# Fitting a nanobody to a DUF2087 domain, one side chain at a time

A phenylalanine sits partway along a helix of our target, a DUF2087 domain-containing protein from Alphaproteobacteria. Beside it are an aspartate, a leucine and a threonine, and nearby runs a loop from the start of the chain. This mix of greasy and polar surface is the site for a nanobody (VHH) of 118 residues.

The target: MSGLISEDGVVTRWPSRAADKTLVLDFLATKFEAGRDYAEREVNDILKRHHSFGDWALLRRELVESGRLQRDARVGRYWAPAPTS

The starting nanobody: QVKLEESGGGLVQAGGSLRLSCAASGRTFSIAILGWFRQTPGKERELVAAINVSSGDTHYADSVKGRFTISRDNAKSTVYLQMNSLKPEDTAVYYCAAFVYDKDGLYWGPGTQVTVSS

A model of the two together, with the target as the first chain:
Amino acid sequence: MSGLISEDGVVTRWPSRAADKTLVLDFLATKFEAGRDYAEREVNDILKRHHSFGDWALLRRELVESGRLQRDARVGRYWAPAPTS
Amino acid sequence: QVKLEESGGGLVQAGGSLRLSCAASGRTFSIAILGWFRQTPGKERELVAAINVSSGDTHYADSVKGRFTISRDNAKSTVYLQMNSLKPEDTAVYYCAAFVYDKDGLYWGPGTQVTVSS
Repeated sequence: MSGLISEDGVVTRWPSRAADKTLVLDFLATKFEAGRDYAEREVNDILKRHHSFGDWALLRRELVESGRLQRDARVGRYWAPAPTS
Repeated sequence: QVKLEESGGGLVQAGGSLRLSCAASGRTFSIAILGWFRQTPGKERELVAAINVSSGDTHYADSVKGRFTISRDNAKSTVYLQMNSLKPEDTAVYYCAAFVYDKDGLYWGPGTQVTVSS
């Protein structure tokens, strides 16, 4: 298995190329419903189901830093911003 | 829901070229990534190429890099795979795939056979 994302929708590695990182993060972002509020544990659980290398903290941080998830650190809540048309 | 339909498969001699098309219909605004997987008997589907719909960024499997090009028609929900310098090892069923912002998340076309003769 050499693919970045498996047929079961599992990210198999954190890639080195920036464009591949973008692809992984866009894929992972699809797993969060817009307008829904998530606790950190819920975010971690979703990420654990969709990657295989055991580093959900890295993926969560990358999703937040890229703006694909929003975070209120004061209350530990996450949400996906609504898509703009 | 999203529906995908591939076309353009067939028989080609080694060294030849083929262009696959995949038309998406339905809730196409929800598609984040379009891509191509391929499958040989007895193996799981492997990712060949993908394109991020919003950024246009592309990814290729190492085995096809430099020979295959994924592209997208901005006016249509259609993705293409241009396959050049084909090898017998490229023989497979090629599947279009869409990763969407829906909880069901991953949609497949029915597949198109590509056969590369030596």

Every structure and binding change here is a computer's prediction, not an experimental observation. Residues are numbered sequentially along each chain, without an antibody numbering scheme.

At the start, the binder's Ile33 and Phe99 lie against that phenylalanine, the target's Phe27. The nanobody's CDR2 loop faces the helix around Asp20 to Asp26, while its framework meets the target's Ser6 and Glu7. Each design adds one script-chosen mutation to the incumbent, the best design so far, and is compared with it.

## CDR3 along the loop and helix

Predicted affinity for the target falls after p.Leu106Gly. The binder's Leu106, in CDR3, only grazes the target's Glu7 and Gly9, and glycine keeps no steady contact at all. The binder's Asp104 gains a hydrogen bond to the target's His50, but its Phe99 loses the target's Ile5. A side chain at 106 may help hold CDR3 in shape, which flexible glycine would do poorly.

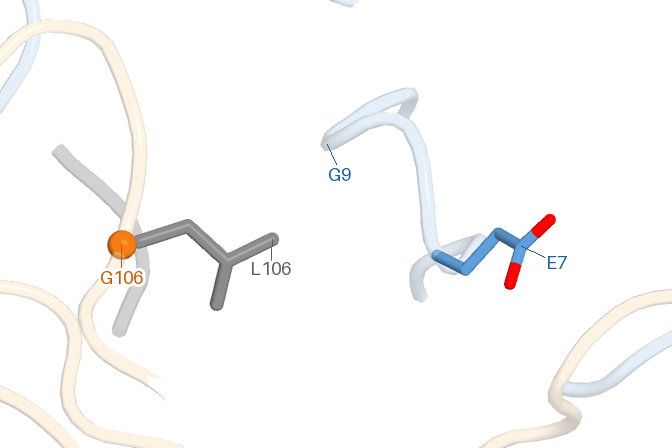
The p.Leu106Gly site near Glu7 and Gly9, with the old side chain in gray, the new residue in orange and target residues in blue. These views use one predicted model apiece and draw its polar contacts as dashes; the text follows the consensus of the predictions, so the two can differ.

The mutation p.Tyr101Asn likely makes a looser binder than the incumbent. Tyr101, also in CDR3, rests its ring against the target's Ala29 and Thr30. The smaller, polar asparagine just brushes Thr30, so the loss probably reflects the helix surface it leaves uncovered.

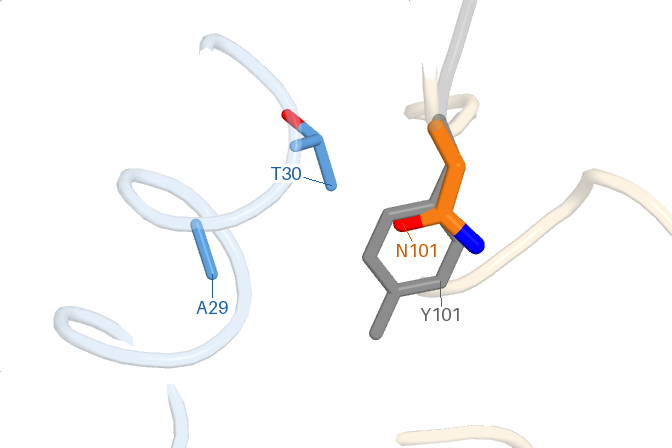
A close-up of p.Tyr101Asn beside the target's Ala29 and Thr30.

With p.Tyr101Trp, the nanobody should bind about as avidly as the incumbent. Tryptophan covers the target's Ala29 and Thr30 just as tyrosine does. A broad aromatic face seems to suit this spot, but the larger ring brings no clear gain, and tyrosine stays.

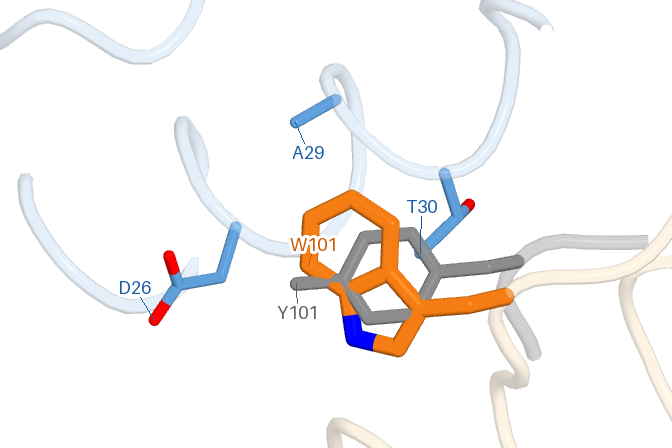
The p.Tyr101Trp mutation with the target's Asp26, Ala29 and Thr30.

## CDR2 and CDR3 on the helix face

Computed affinity drops sharply after p.Asn52His. In CDR2, Asn52 makes a hydrogen bond to the target's Asp26. Histidine still touches that aspartate but no longer bonds to it. Crowding a carboxylate without satisfying it is generally costly, and may be the trouble here.

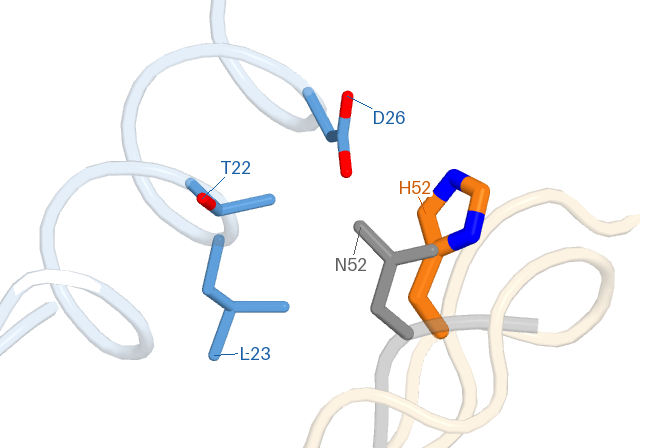
The p.Asn52His mutation facing the target's Thr22, Leu23 and Asp26.

The design carrying p.His59Thr is likely a looser binder than the incumbent. His59 of CDR2 hydrogen-bonds to the target's Asp20 while leaning on Leu4, Asp20 and Leu23. Threonine preserves the bond and the Leu23 contact, but gives up the packing against Leu4 and Asp20. The ring's bulk apparently matters as well as its polarity.

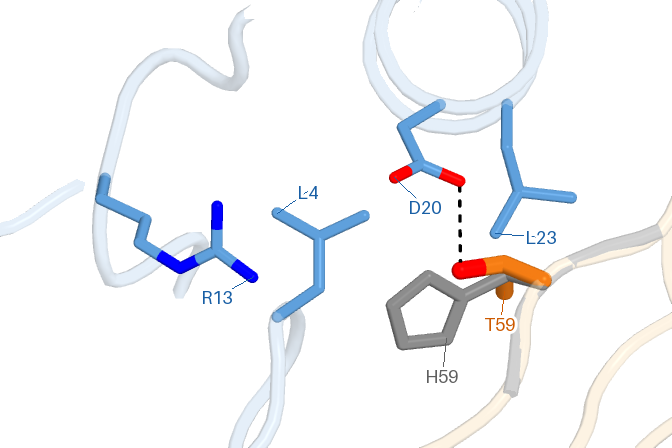
A close-up of p.His59Thr among the target's Leu4, Arg13, Asp20 and Leu23.

A nanobody with p.Asn52Ile should hold the target less avidly than the incumbent. Isoleucine spreads over the target's Thr22, Leu23 and Asp26, but cannot make asparagine's hydrogen bond. Elsewhere, the binder's Phe37 and Asp57 lose the target's Ser6 and Ala19, respectively, and its Lys103 approaches the similarly charged Arg49. Both replacements at 52 give up the bond to Asp26, which suggests it is worth more than extra packing.

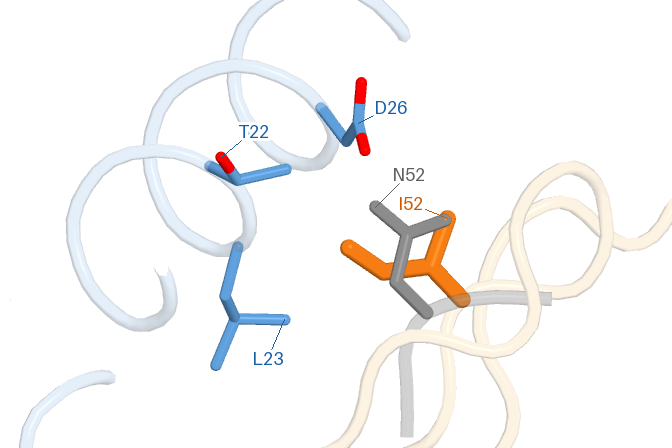
The p.Asn52Ile mutation against the target's Thr22, Leu23 and Asp26.

Modelled affinity is reduced after p.Tyr101Met. Where the tyrosine ring covers the target's Ala29 and Thr30, methionine only skims Thr30, and the binder's Asp57 also slips off the target's Ala19. A flexible hydrophobic chain seems a poor substitute for a flat ring.

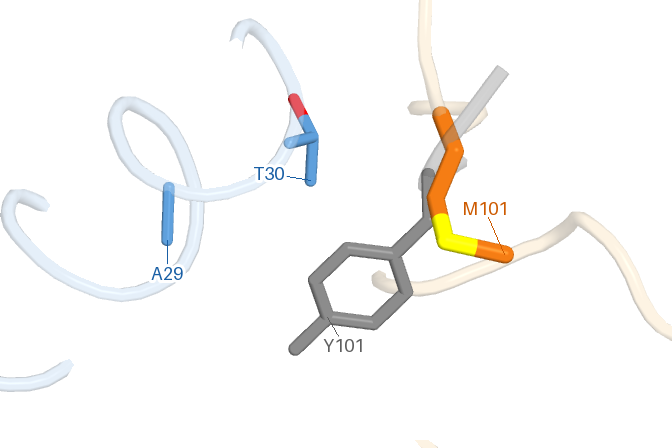
A close-up of p.Tyr101Met near the target's Ala29 and Thr30.

Relative to the incumbent, p.Asp57Trp likely loosens binding. Asp57, in CDR2, sits against the target's Ala19. Tryptophan meets Thr22 instead, and the binder's Phe37 loses the target's Ser6. The large, rigid ring may be the wrong shape for this stretch of helix, trading one contact for another.

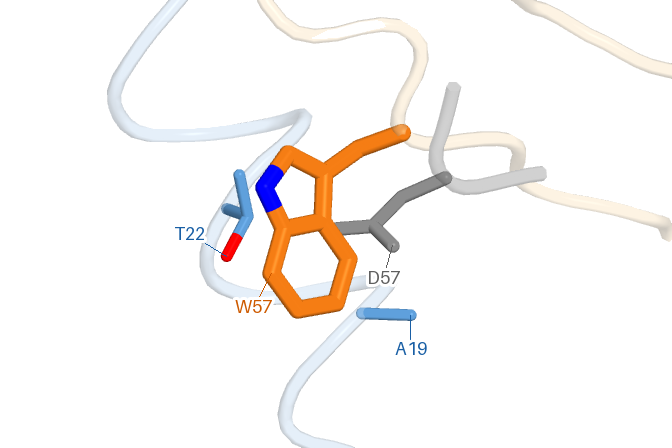
The p.Asp57Trp mutation beside the target's Ala19 and Thr22.

The p.Tyr101Leu design is expected to bind less avidly than the incumbent. Leucine keeps the target's Thr30 but misses Ala29, and the binder's Asp57 again loses Ala19. New hydrogen bonds involving backbone atoms link the binder's Asp102 to the target's Thr30 and its Lys103 to Lys31, without making up the difference. Of the replacements at 101, only the aromatic one holds its ground.

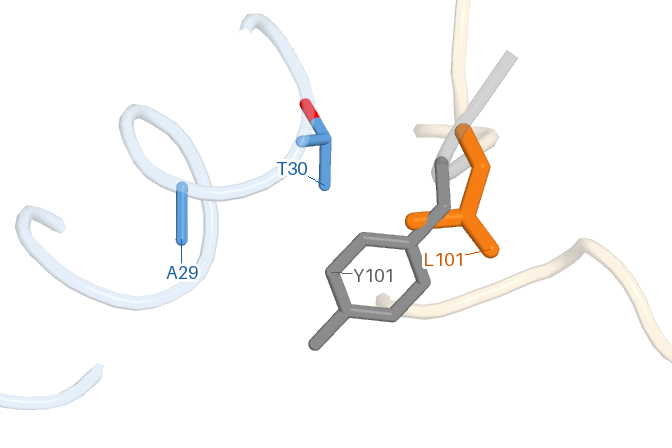
A close-up of p.Tyr101Leu with the target's Ala29 and Thr30.

## Around the target's Ile5 and Thr30

Predicted affinity rises after p.Ala50Leu. Ala50, in CDR2, touches the target's Leu23, whereas the longer leucine reaches Ile5 in the loop. The binder's His59 loses Leu23, but its framework residue Leu47 now settles against the target's Gly3 and Leu4. The gain plausibly comes from burying this hydrophobic stretch of loop. This design becomes the incumbent.

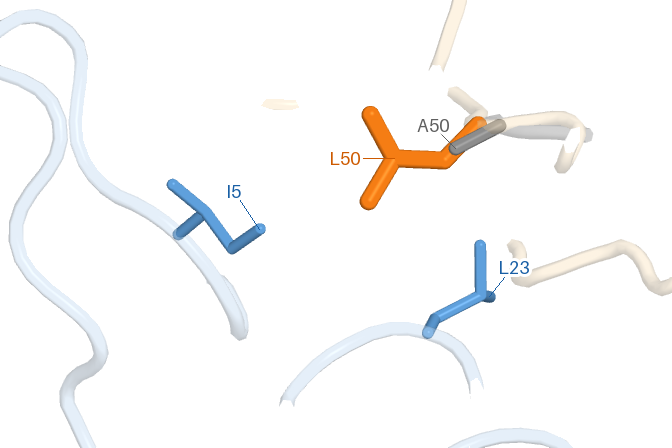
The p.Ala50Leu mutation with the target's Ile5 and Leu23.

Adding p.Val100Gln likely yields a looser binder than the new incumbent. Valine and glutamine at this CDR3 position both make only glancing contact with the target's Thr30, so the contacts do not explain the loss.

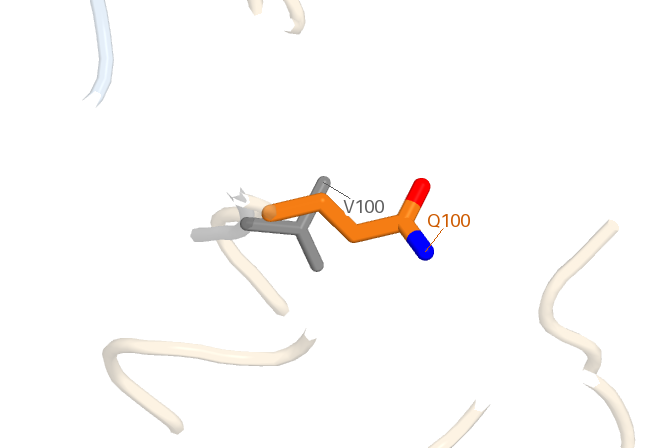
A close-up of p.Val100Gln, with no target residue near enough to be drawn.

With p.Phe99Trp, the binder should grip about as avidly as the incumbent. Phe99 of CDR3 bridges the target's Ile5 and Phe27, joining the loop and helix parts of the site. Tryptophan spans the same pair. There appears to be room for either aromatic ring, and phenylalanine is kept.

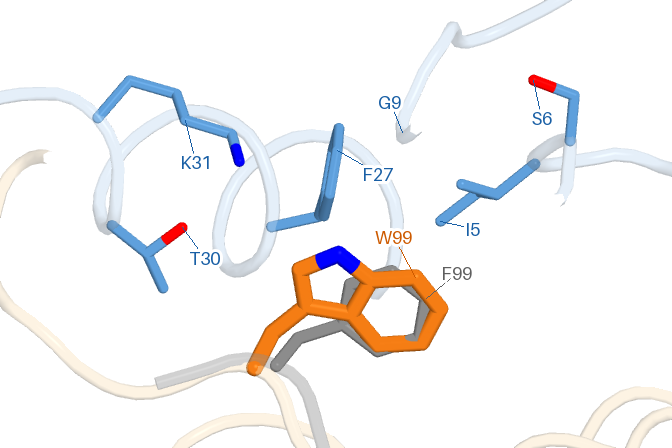
The p.Phe99Trp mutation amid target residues including Ile5, Phe27, Thr30 and Lys31.

Computed affinity improves after p.Leu106Ile. The direct contacts stay faint: leucine brushes the target's Glu7, Asp8 and Gly9, and isoleucine brushes Ser6, Glu7 and Gly9. Further along CDR3, however, Asp102 gains a backbone-to-backbone hydrogen bond with the target's Thr30 and a bond to the backbone of Ala34, while Lys103 gains a backbone bond to the target's Lys31.

Isoleucine branches close to the backbone and may steady CDR3, which would fit the poor showing of glycine here. That remains an inference, and similar bonds to Thr30 and Lys31 do not rescue p.Tyr101Leu. The mutation joins Leu50 in the incumbent.

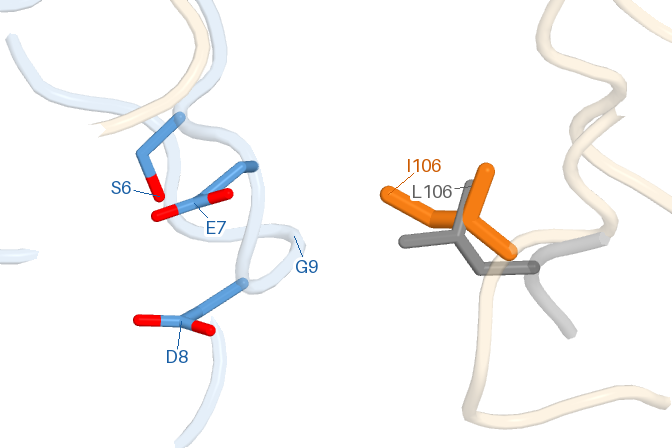
A close-up of p.Leu106Ile along the target's Ser6, Glu7, Asp8 and Gly9.

## CDR2 and the target's Leu23

The mutation p.Leu50Val likely makes a far looser binder than the incumbent. Valine gives up the target's Ile5 and touches Leu23, as alanine does. The binder's His59 regains Leu23, but its Asn52 loses a contact with that residue and its Leu47 loses the target's Leu4. Hydrophobicity alone seems insufficient at 50: the side chain probably needs the length to reach Ile5.

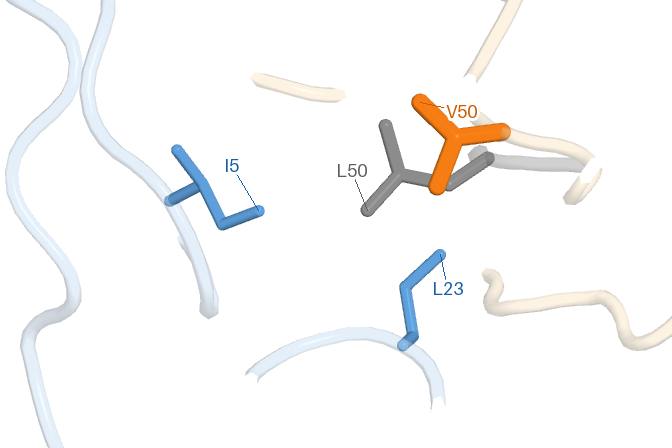
The p.Leu50Val mutation with the target's Ile5 and Leu23.

The nanobody with p.Asp57Ile should bind more avidly than the incumbent. Aspartate touches only the target's Ala19, while isoleucine nestles against Ala19, Thr22 and Leu23. The binder's Ile33 and Asn52 lose their own contacts with Leu23 in the exchange. A compact hydrophobic group appears to fit this largely nonpolar patch better than either a carboxylate or the bulky tryptophan tried earlier. Ile57 is carried forward with Leu50 and Ile106.

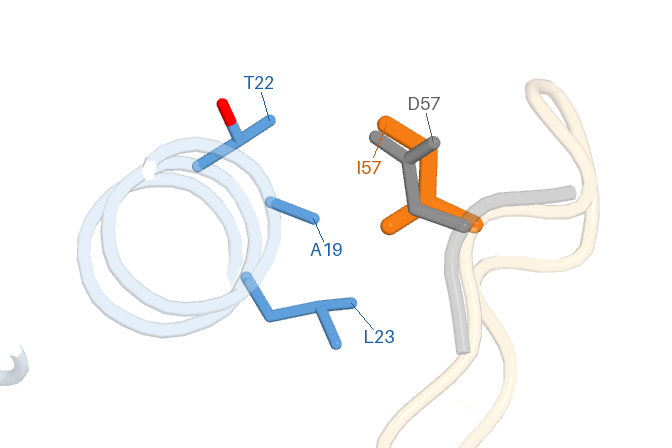
A close-up of p.Asp57Ile against the target's Ala19, Thr22 and Leu23.

## CDR1 and the tip of CDR3

Modelled affinity is essentially unchanged after p.Asp102Asn. In the incumbent, Asp102 of CDR3 bonds backbone to backbone with the target's Thr30 and lies against Glu33. Asparagine does both too. Removing a negative charge beside a glutamate might be expected to help, but no clear benefit appears, and aspartate stays.

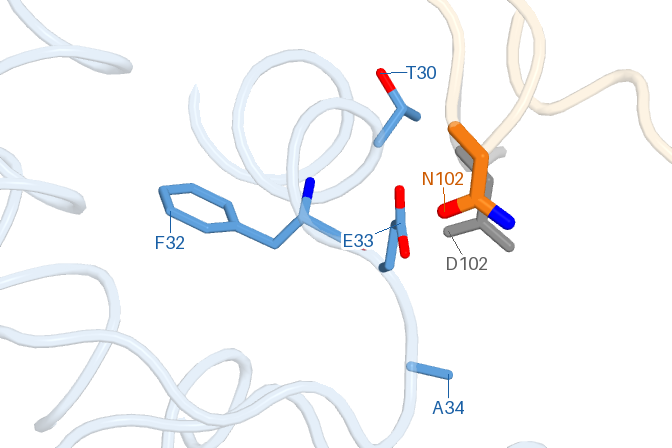
The p.Asp102Asn mutation near the target's Thr30, Phe32, Glu33 and Ala34.

The p.Phe29Ala design is likely neither tighter nor looser than the incumbent. Neither phenylalanine nor alanine at this CDR1 position makes steady contact with the target, which fits the neutral result. The mutation is not kept.

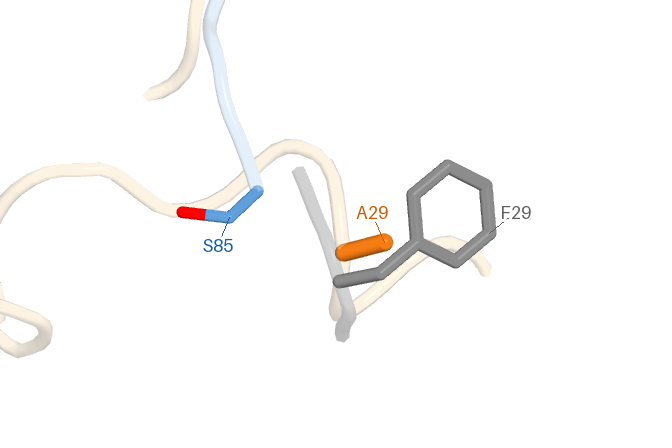
A close-up of p.Phe29Ala with the target's Ser85.

With p.Ile33Val, the binder should hold on less avidly than the incumbent. Ile33 of CDR1 presses against the target's Asp26 and Phe27. Valine, one carbon smaller, loses Phe27 and only just reaches Asp26. That carbon probably supplies the reach needed to meet the aromatic ring.

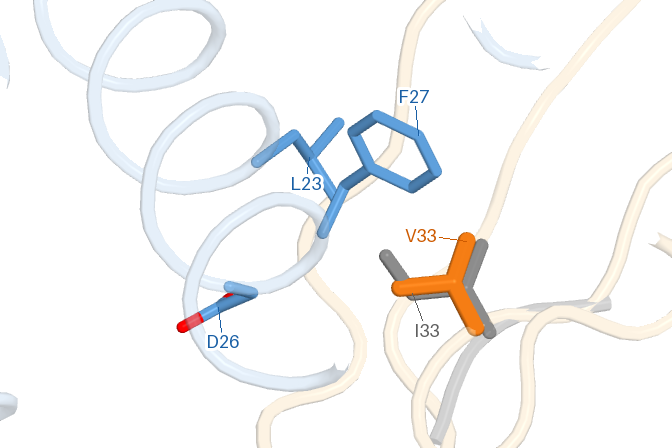
The p.Ile33Val mutation facing the target's Leu23, Asp26 and Phe27.

Predicted affinity stays about level after p.Asp102Gly. Glycine drops the contact with the target's Glu33 but keeps the backbone hydrogen bond to Thr30. Together with the asparagine result, this suggests that the side chain at 102 contributes little. The incumbent stands.

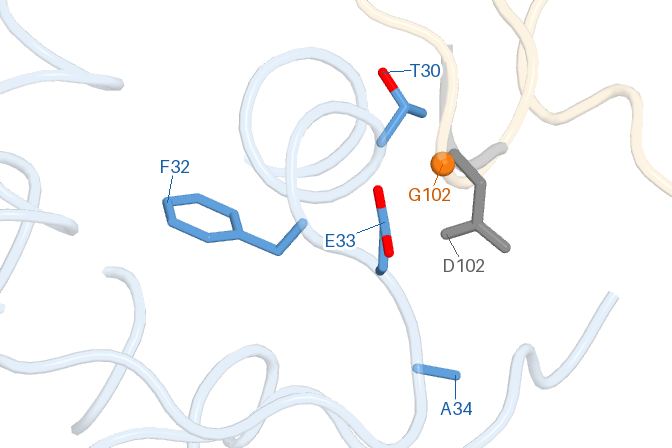
A close-up of p.Asp102Gly near the target's Thr30, Phe32, Glu33 and Ala34.

## The interface as a whole

The best design combines p.Ala50Leu, p.Asp57Ile and p.Leu106Ile. It is predicted to bind far better than the starting nanobody, and its interface is modelled with confidence.

Its sequence: QVKLEESGGGLVQAGGSLRLSCAASGRTFSIAILGWFRQTPGKERELVALINVSSGITHYADSVKGRFTISRDNAKSTVYLQMNSLKPEDTAVYYCAAFVYDKDGIYWGPGTQVTVSS

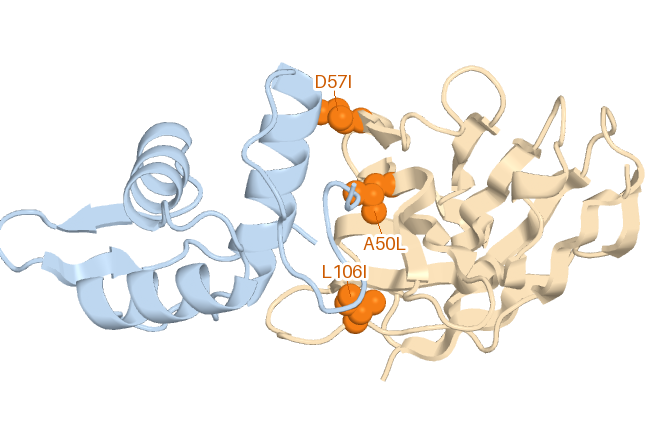
The whole final complex, with the target in pale blue, the binder in pale orange and the side chains that differ from the start as orange spheres.

For this target, the predictions favor hydrophobic side chains of closely matched size. Leucine at binder position 50 reaches the target's Ile5, with Leu47 alongside on Gly3 and Leu4. Isoleucine at 57 covers Ala19, Thr22 and Leu23, and isoleucine at 33 meets Phe27. Aromatic rings suit position 99, between Ile5 and Phe27, and position 101, over Thr30, although tryptophan adds nothing clear at either. At 106, isoleucine is preferred, perhaps for its effect on the shape of CDR3.

The target's aspartates appear to need polar partners that fit: the binder's Asn52 for Asp26, and its His59 for Asp20. CDR3 adds backbone hydrogen bonds to the target's Thr30 and Lys31, with little apparent need for a particular side chain at 102. The framework's Phe37, Glu44, Arg45 and Trp108 surround the target's Glu7, but none is varied, so their contribution is untested. The same goes for the like charges that remain close, the binder's Glu44 by Glu7 and its Lys65 by Arg17.

The predictions argue against shortening the side chains at 33, 50 or 59, giving up the ring at 101, or placing tryptophan at 57, glutamine at 100 or glycine at 106. The steepest computed losses come from histidine at 52 and valine at 50, so the hydrogen bond to Asp26 and the reach to Ile5 look like the features most worth protecting.